The target is an RNA polymerase sigma factor from Bacillales, one of the subunits that direct bacterial RNA polymerase to promoters. The sequence used here may cover just one domain of it.

Target sequence: MELELHETNEAIMERIMNEYGRRVVHLVYLIVKNRTSAEDIAQEVFVKVYRHLPSFRGESSIQTWIYRIAINEAKKHVRSWYVRNIFPSLFGENLHTQKEQDETEPLVMKQVERKEFVQLVLKLPLSYRQVIILHYYQDLSIEEVSHVLETSQGAVRNKLYRGRKKLKQMLEREGLSWTSIKN

The site is mostly helical, with basic, aromatic and aliphatic side chains drawn from two separate stretches of the chain. The binder began as a helical minibinder of 91 residues.

Starting sequence: MSEQERELIEVKRSLLKWAGAVADINMTKGDPQSQRDLKDLAALLRQAVAEYERMKAAHRTGDDRAYAAAFRNFLRLRELIEASVEKIQRR

Structure prediction before any mutation:
């Protein structure tokens, strides 16, 4: 997405919402694993984008900038969720684990496509999961992923390799094929 | 503010800091050794939360002996937790 010199912040924001609105919701959902939370978090992301757009200096692509905000907001939610679950778990509450496992209920074996593959992606540790999401679902290059996650391209390649290896193991345990994995 | 009240504030601050560290380690360190060490750290943190709850209950009832015992246990756990966090984060 390329910005013009005299374009108003309102016009820029409209184009951002049209291009990134659904992409941010989907990215955040695959991190937080909760649809309602993902929609609420995405709203906060675009409030922050709107608020800070006048100060955006183009030191990164606008895509990288938006995705950094989205990743940071999603991680704050995951962090808060962990804190809440650690304290309730220590007092005998353990309901969150059952809910997330229910999101991955087995489907009829003939449907291996995007739905079942997404459920396997959601089971990945976040460190592998976020590189898989950015590269395969958001179509970012390894270099672009490295900019979003503020890490090296080597680290991104390593996490992609380990994430794919784990997904392959999960697919084999379910008796499924590799047909849904890009690359 | 009483000494116990200040201690309870500092204990809660430490617990929230360590819970944050557990979340951060889980998000950034996906290797099996770090995940195993994280499980042990979470167990220590659960114990520290239990001592904090005992401290709060003892403070509310004015039971200074129970408060002091729970606080001593917390300080022992603090040493173990901080060592575990440092070990995992160095890796």
């Amino acid at each position: 997405m390329e910005l013009e010199l005299h374009e108003t912040n309102e016009a820029i924001m409209e184009r951002i919402m049209n291009e990134y609105g659904r992409r941010v919701v989907h990215l955040v959902y695959l991190i937080v694993k909760n649809r309602t939370s993902a929609e609420d978090i995405a709203q906060e992301v675009f409030v922050k984008v709107y608020r800070h757009l006048p100060s955006f200096r183009g030191e990164s692509s606008i895509q990288t900038w938006i995705y950094r905000i989205a990743i940071n907001e999603a991680k704050k939610h995951v962090r808060s969720w962990y804190v809440r679950n650690i304290f309730p778990s220590l007092f005998g509450e353990n309901l969150h684990t059952q809910k997330e496992q229910d999101e991955t209920e087995p489907l009829v074996m003939k449907q291996v496509e995007r739905k079942e593959f997404v459920q396997l992606v959601l089971k990945l540790p976040l460190s592998y999961r976020q590189v898989i999401i950015l590269h395969y679902y958001q179509d970012l290059s390894i270099e672009e992923v490295s900019h979003v996650l503020e890490t090296s391209q080597g680290a991104v390649r390593n996490k992609l390799y380990r994430g794919r290896k784990k997904l392959k193991q999960m697919l084999e345990r379910e008796g499924l094929s590799w047909t849904s994995i890009k690359n | 503010m009483s000494e116990q009240e200040r201690e309870l504030i500092e204990v809660k601050r430490s617990l929230l800091k360590w819970a944050g560290a557990v979340a951060d380690i889980n998000m950034t360190k996906g290797d099996p050794q770090s995940q195993r060490d994280l499980k042990d750290l979470a167990a220590l943190l659960r114990q520290a939360v239990a001592e904090y709850e005992r401290m709060k209950a003892a403070h509310r009832t004015g039971d200074d002996r129970a408060y002091a015992a729970a606080f001593r246990n917390f300080l022992r756990l603090r040493e173990l937790i901080e060592a575990s966090v440092e070990k995992i984060q160095r890796r």

One part of the site runs from target Lys75 to Leu90, and the other from Pro125 to Tyr128. On the binder's first helix, Ala19 lay against target Val83, Ala23 against Arg79 and Tyr82, and Asn26 against Tyr82, while Asp24 formed a salt bridge with Arg79. Binder Met27 sat among target Lys75, Val78 and Leu126 and shared a backbone hydrogen bond with Ser127. In the following loop, binder Gly30 made a backbone hydrogen bond to target Tyr128, and on the second helix binder Val49 met target Leu90.

All structures and changes in binding described here were computed, and none was measured. Each step was made on, and compared with, the best design up to that point, which I call the reference.

In step 1 the binder was changed by K12E/E53M, and predicted binding was impaired. Neither Lys12 on the first helix nor Glu53 on the second had a steady contact with the target, yet the variant could no longer be placed on it with confidence. A charge reversal and a charge removal came together, so this step alone could not assign the blame. The starting design remained the reference.

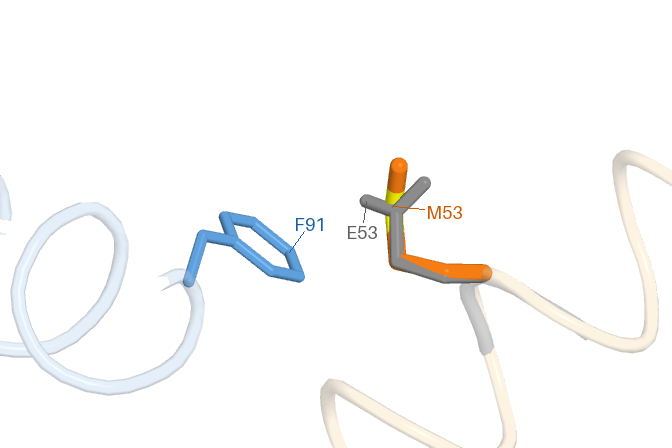
E53M near target Phe91, with the variant laid onto the earlier design's pose and, as in all close-ups, the old side chain gray, the new one orange and target residues blue. Only one of the repeated predictions is pictured each time, with dashes for its possible hydrogen bonds; the text counts only contacts that most of the models share.

The D24W/N26I variant of step 2 showed reduced binding in the prediction and was dropped. On the first helix, tryptophan removed the charge that had paired with target Arg79, and isoleucine put a branched hydrocarbon where an amide had rested on target Tyr82. No reliable bound arrangement emerged. The lost salt bridge was a plausible cause, although either replacement could have contributed.

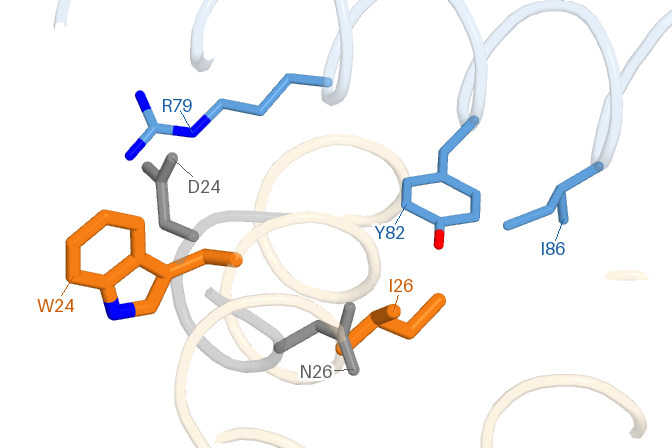
D24W and N26I with target Arg79, Tyr82 and Ile86.

Step 3 evaluated E53M alone, which hurt computed binding. The binder's position was again uncertain, so this replacement was enough to do damage without K12E. Since binder Glu53 had no persistent partner on the target at this stage, the contacts did not explain the loss.

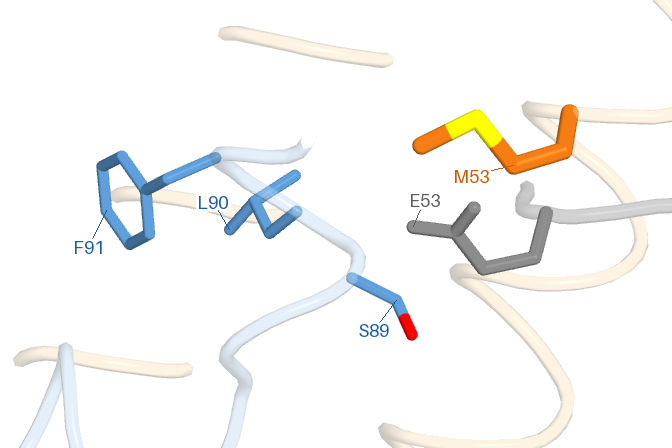
E53M with target Ser89, Leu90 and Phe91.

From what the model said in step 4, L45E likely diminished binding. Binder Leu45, on the second helix, had no steady contact, and the variant gave no trustworthy complex. The position lay near target Ile86 and Phe87, however, and a carboxylate may have been costly beside such nonpolar groups or may have disturbed the binder's own packing.

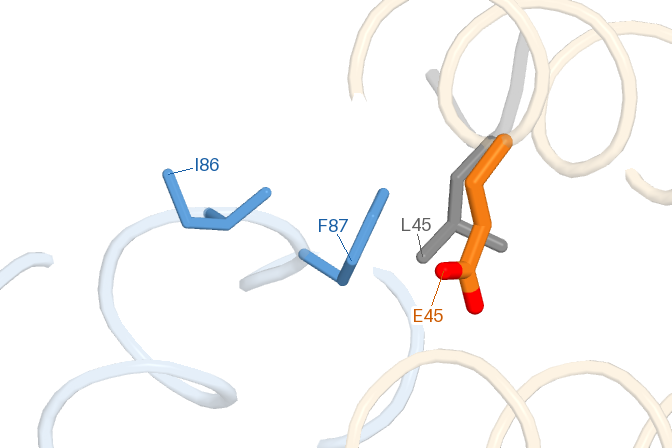
L45E with target Ile86 and Phe87.

When D24G was applied in step 5, predicted binding went down. Glycine removed the salt bridge to target Arg79, and the binder lost its well-defined placement. Glycine also tends to destabilize helices, so both the missing charge and a looser first helix could have mattered.

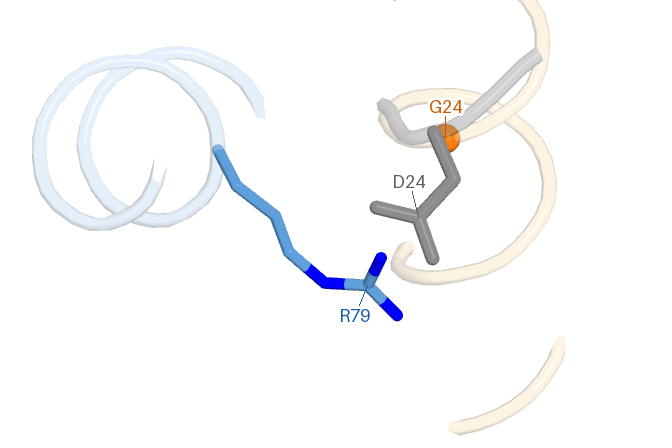
D24G with target Arg79.

Step 6 changed the same position by D24Y, and what followed was again a computed impairment. An aromatic ring can stack against arginine, but here no convincing complex appeared once the ion pair with target Arg79 was gone. With both a tiny and a large neutral residue failing, the simplest inference was that the aspartate's charge mattered.

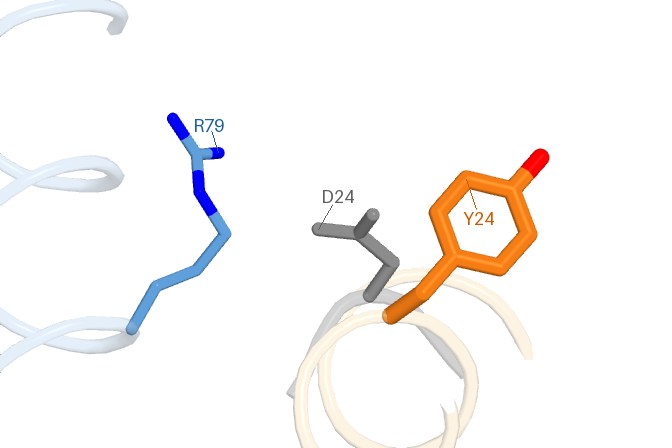
D24Y with target Arg79.

In step 7 the A19F variant showed weaker modelled binding. The methyl group of binder Ala19 had rested directly on target Val83, and with phenylalanine there the binder could not be positioned reliably. The gap between the first helix and the target was probably too narrow for a ring. The starting design was still the reference.

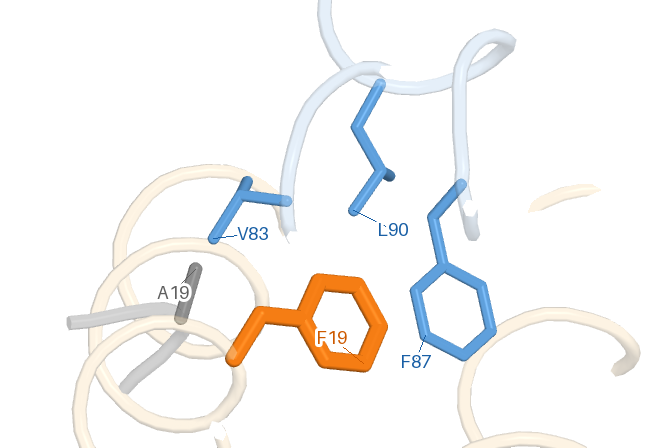
A19F with target Val83, Phe87 and Leu90.

Binding was evaluated in step 8 for N26F, which helped according to the prediction. Binder Phe26 lay against target Tyr82 as the asparagine had, but offered a broad nonpolar face that presumably suited the tyrosine ring better. Elsewhere, binder Gly20 and Asp31 gained backbone hydrogen bonds to target Arg79 and Tyr128, respectively, while binder Ala19 lost contact with target Val83 and binder Ala23 with Tyr82. The N26F design became the reference.

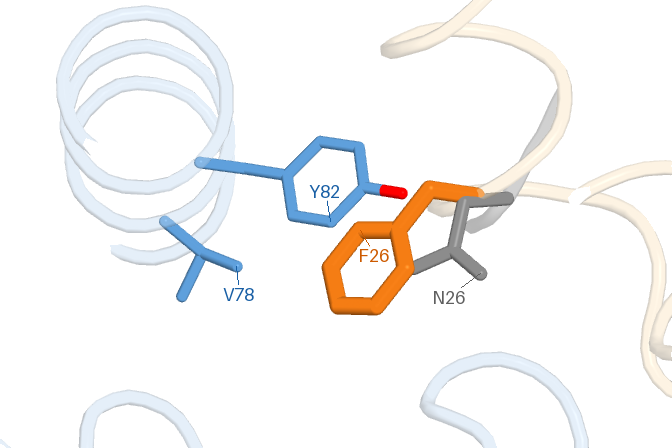
N26F with target Val78 and Tyr82.

Going by the model, R46K in step 9 likely had no effect on binding. Binder Arg46, on the second helix, had leaned on target Phe87, and lysine reached both Ile86 and Phe87. Both side chains offer an aliphatic stem with a positive tip, which may be why they performed alike. The replacement was not kept at this step.

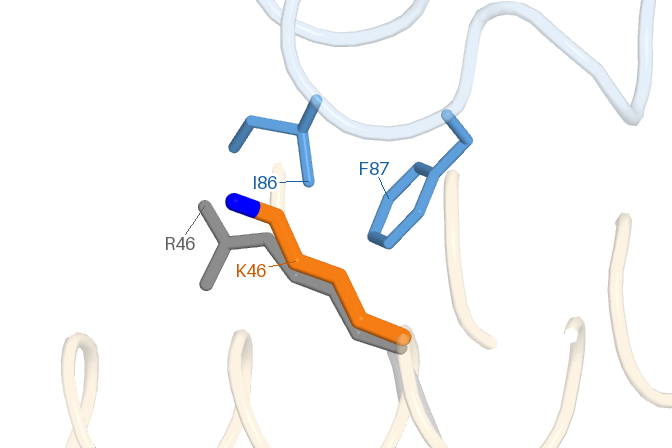
R46K with target Ile86 and Phe87.

With D24E/T28E applied in step 10, expected binding fell. Binder Glu24 still paired with target Arg79, and Glu28 formed a salt bridge with target Lys75 where threonine had only grazed Ser127. Binder Phe26 also reached target Val78, but the backbone hydrogen bond from binder Gly20 to Arg79 disappeared. Exposed salt bridges often add little, and the longer acid at position 24 may have held Arg79 less favorably, though the two replacements were not separated. Neither was kept.

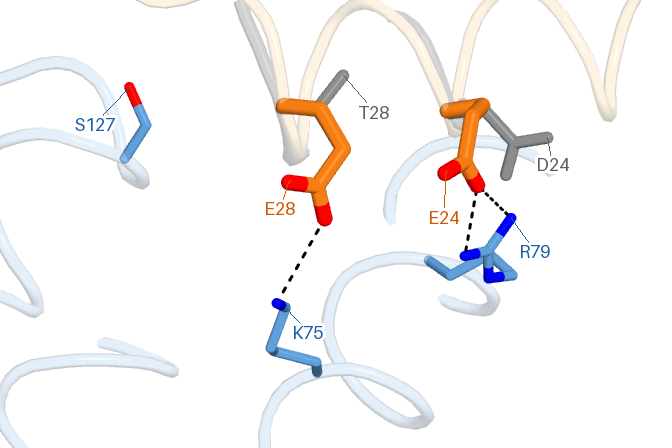
D24E and T28E with target Lys75, Arg79 and Ser127.

In step 11 the binder was changed by V22A/R46K, and the predicted result was enhanced binding. Binder Val22 had pressed on target Tyr82, whereas alanine only brushed it. Binder Lys46 rested on target Ile86 instead of the arginine's Phe87, and binder Phe26 gained contact with target Val78. A smaller residue one helical turn away may have let Phe26 settle more fully. Because R46K alone had been neutral, the gain seemed to require V22A, either by itself or together with the lysine. Both joined N26F in the reference.

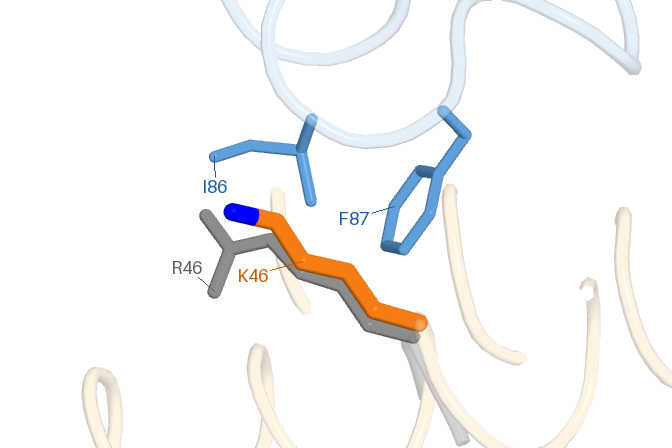
R46K with target Ile86 and Phe87.

The G30V variant of step 12 showed essentially unchanged binding in the calculation. This loop position traded its backbone hydrogen bond to target Tyr128 for nonpolar contact with Pro125 and Tyr128. Farther away, target Phe87 met binder Lys12, Leu15 and Leu16 in place of Ala19 and Leu45, and binder Leu15 left target Leu90. Gains and losses apparently balanced, and the reference kept its glycine.

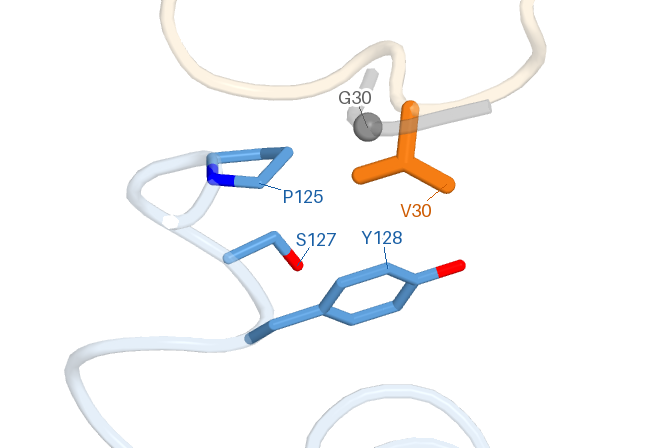
G30V with target Pro125, Ser127 and Tyr128.

Step 13 tested K46L, which hurt predicted binding badly. Binder Lys46 had contacted target Ile86, and leucine contacted Phe87 instead. Leucine beside phenylalanine looks reasonable, so that switch hardly accounted for so large a loss. Since arginine and lysine were both tolerated, the position may need a long, flexible side chain with a positive end.

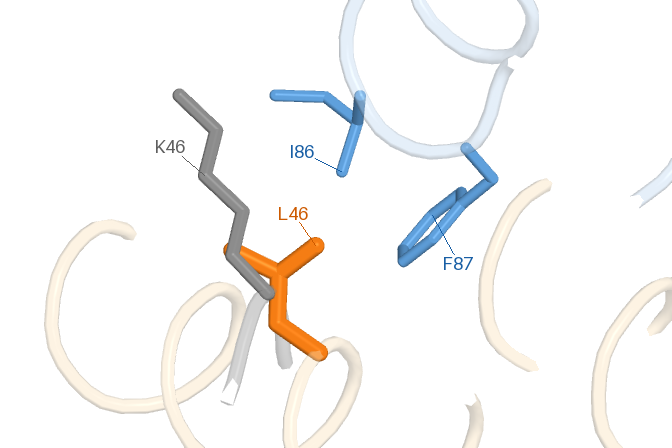
K46L with target Ile86 and Phe87.

The model indicated that A19Y/L38I, in step 14, likely diminished binding by a wide margin. Binder Ala19 had been lying against target Phe87, and Leu38 on the second helix had only skimmed target Tyr82. The variant had no dependable placement. Crowding by the tyrosine would agree with the A19F result, but a contribution from L38I could not be excluded.

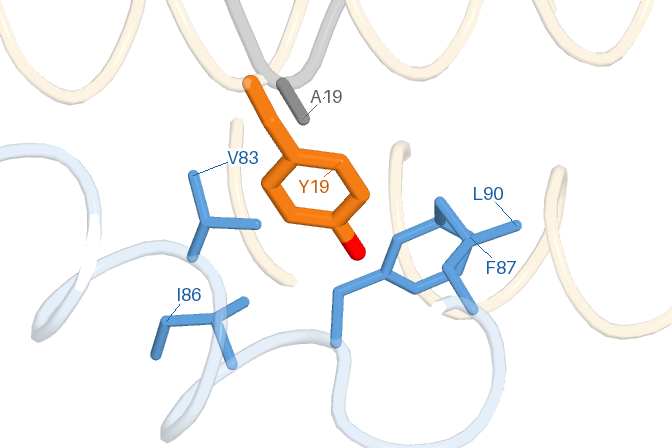
A19Y with target Val83, Ile86, Phe87 and Leu90.

When A19G was applied in step 15, computed binding dropped. Glycine made only glancing contact with target Val83 and Phe87, where alanine had sat against Phe87. New contacts from binder Leu45 to target Ile86 and from binder Val49 to Phe87 did not compensate. Alanine thus appeared to be the best fit tried, small enough for the gap while still filling it and supporting the helix.

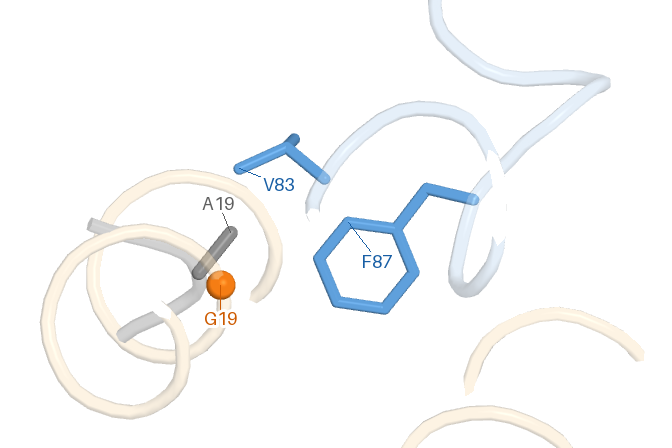
A19G with target Val83 and Phe87.

Step 16 changed the binder by L15W, and a large predicted impairment followed. Leu15 on the first helix had contacted target Leu90. Tryptophan kept that contact and added target Phe87, which binder Val49 also reached. These additions did not explain the loss, though the bulky indole may have strained the fit around Phe87.

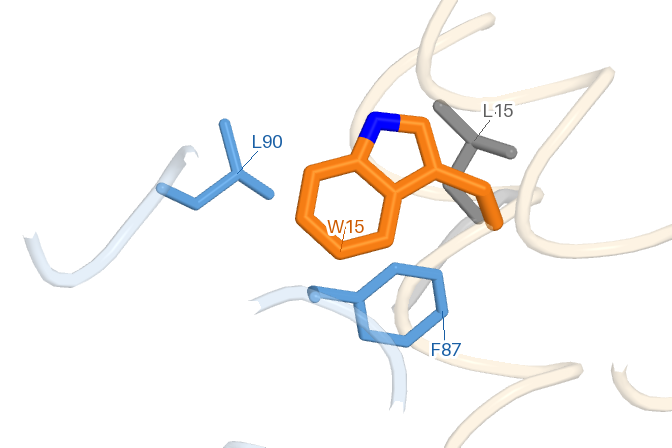
L15W with target Phe87 and Leu90.

In step 17 the G20E/D31Q variant showed greatly reduced modelled binding. Binder Gly20 in the first helix and Asp31 in the loop had made backbone hydrogen bonds to target Arg79 and Tyr128. Afterward Glu20 scarcely reached Arg79, and Gln31 only brushed target Tyr128 and Arg162. Losing those bonds was a likely cause, although the share of each replacement was unknown. The reference remained the design from step 11.

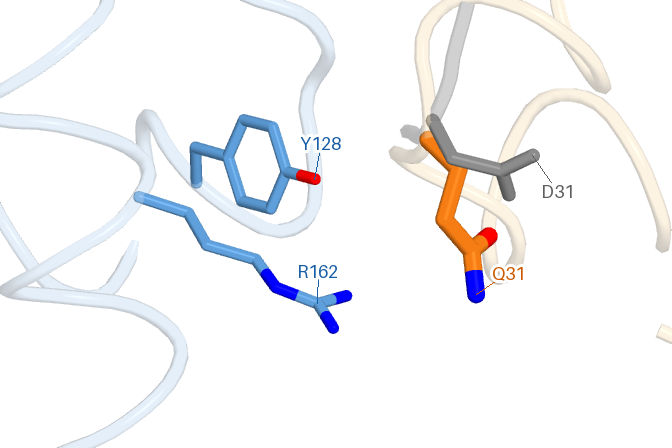
D31Q with target Tyr128 and Arg162.

Binding was evaluated in step 18 for W18D, which helped in the prediction, and the replacement was kept. Neither residue at this first-helix position had a steady target contact. Target Phe87 nevertheless exchanged binder Ala19 and Leu45 for Lys12, Leu15 and Leu16, and binder Leu15 left target Leu90. The same shift had accompanied the neutral G30V, so it could not by itself explain the gain. Swapping a large hydrophobic group for a small charged one may have acted indirectly, through the binder's own structure or surface charge.

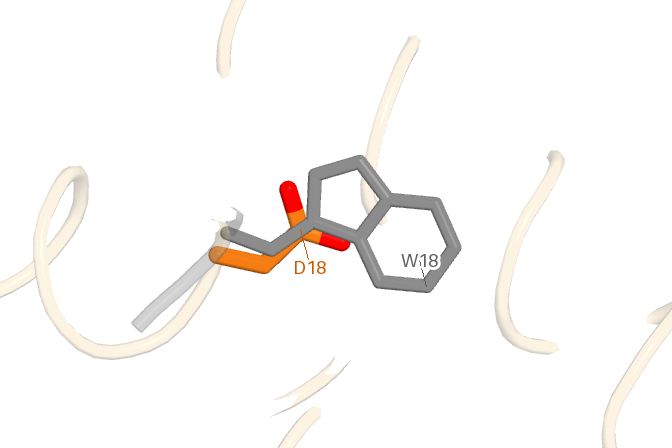
W18D, with no target residue close enough to be drawn.

That design, carrying W18D/V22A/N26F/R46K, was the best overall. It was predicted to bind far better than the start, and its interface was modelled with confidence.

Final sequence: MSEQERELIEVKRSLLKDAGAAADIFMTKGDPQSQRDLKDLAALLKQAVAEYERMKAAHRTGDDRAYAAAFRNFLRLRELIEASVEKIQRR

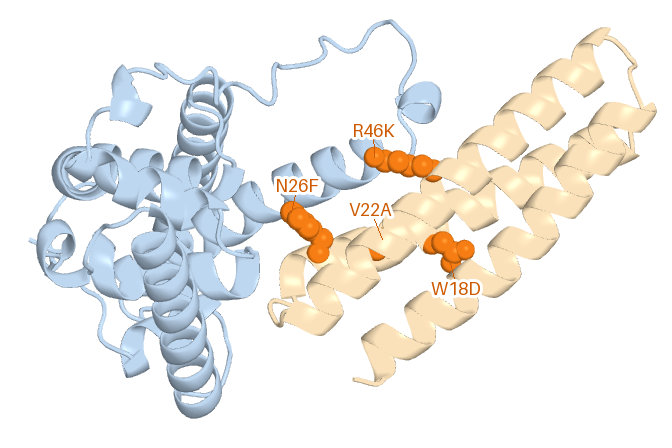
The whole final complex, with the target pale blue, the binder pale orange and the side chains that differ from the start as orange spheres.

For this target, the predictions favor a first helix with aspartate at position 24 to pair with target Arg79, and phenylalanine at 26 to cover target Val78, Trp81 and Tyr82. Alanine is preferred at 19, against target Val83, and did well at 22 alongside Lys46. Binder Ala23 and Met27 were never varied, but they completed this patch, with the methionine spanning target Lys75, Val78, Arg79 and Leu126. Nearby, binder Leu38 met Tyr82, and loop residues Gly30 and Asp31 held target Tyr128 through backbone hydrogen bonds.

Around target Ile86, Phe87 and Leu90, the favored surface is largely aliphatic, built from binder Lys12, Leu15, Leu16, Leu45, Lys46 and Val49 together with Tyr52. The predictions support lysine or arginine at 46, glutamate at 53, which ended up hydrogen bonded to target Ser89, and aspartate over tryptophan at the noncontacting position 18. They argue against rings or glycine at 19, tryptophan at 15, neutral residues at 24, an acid at 45, leucine at 46, and replacing Gly20 and Asp31 together.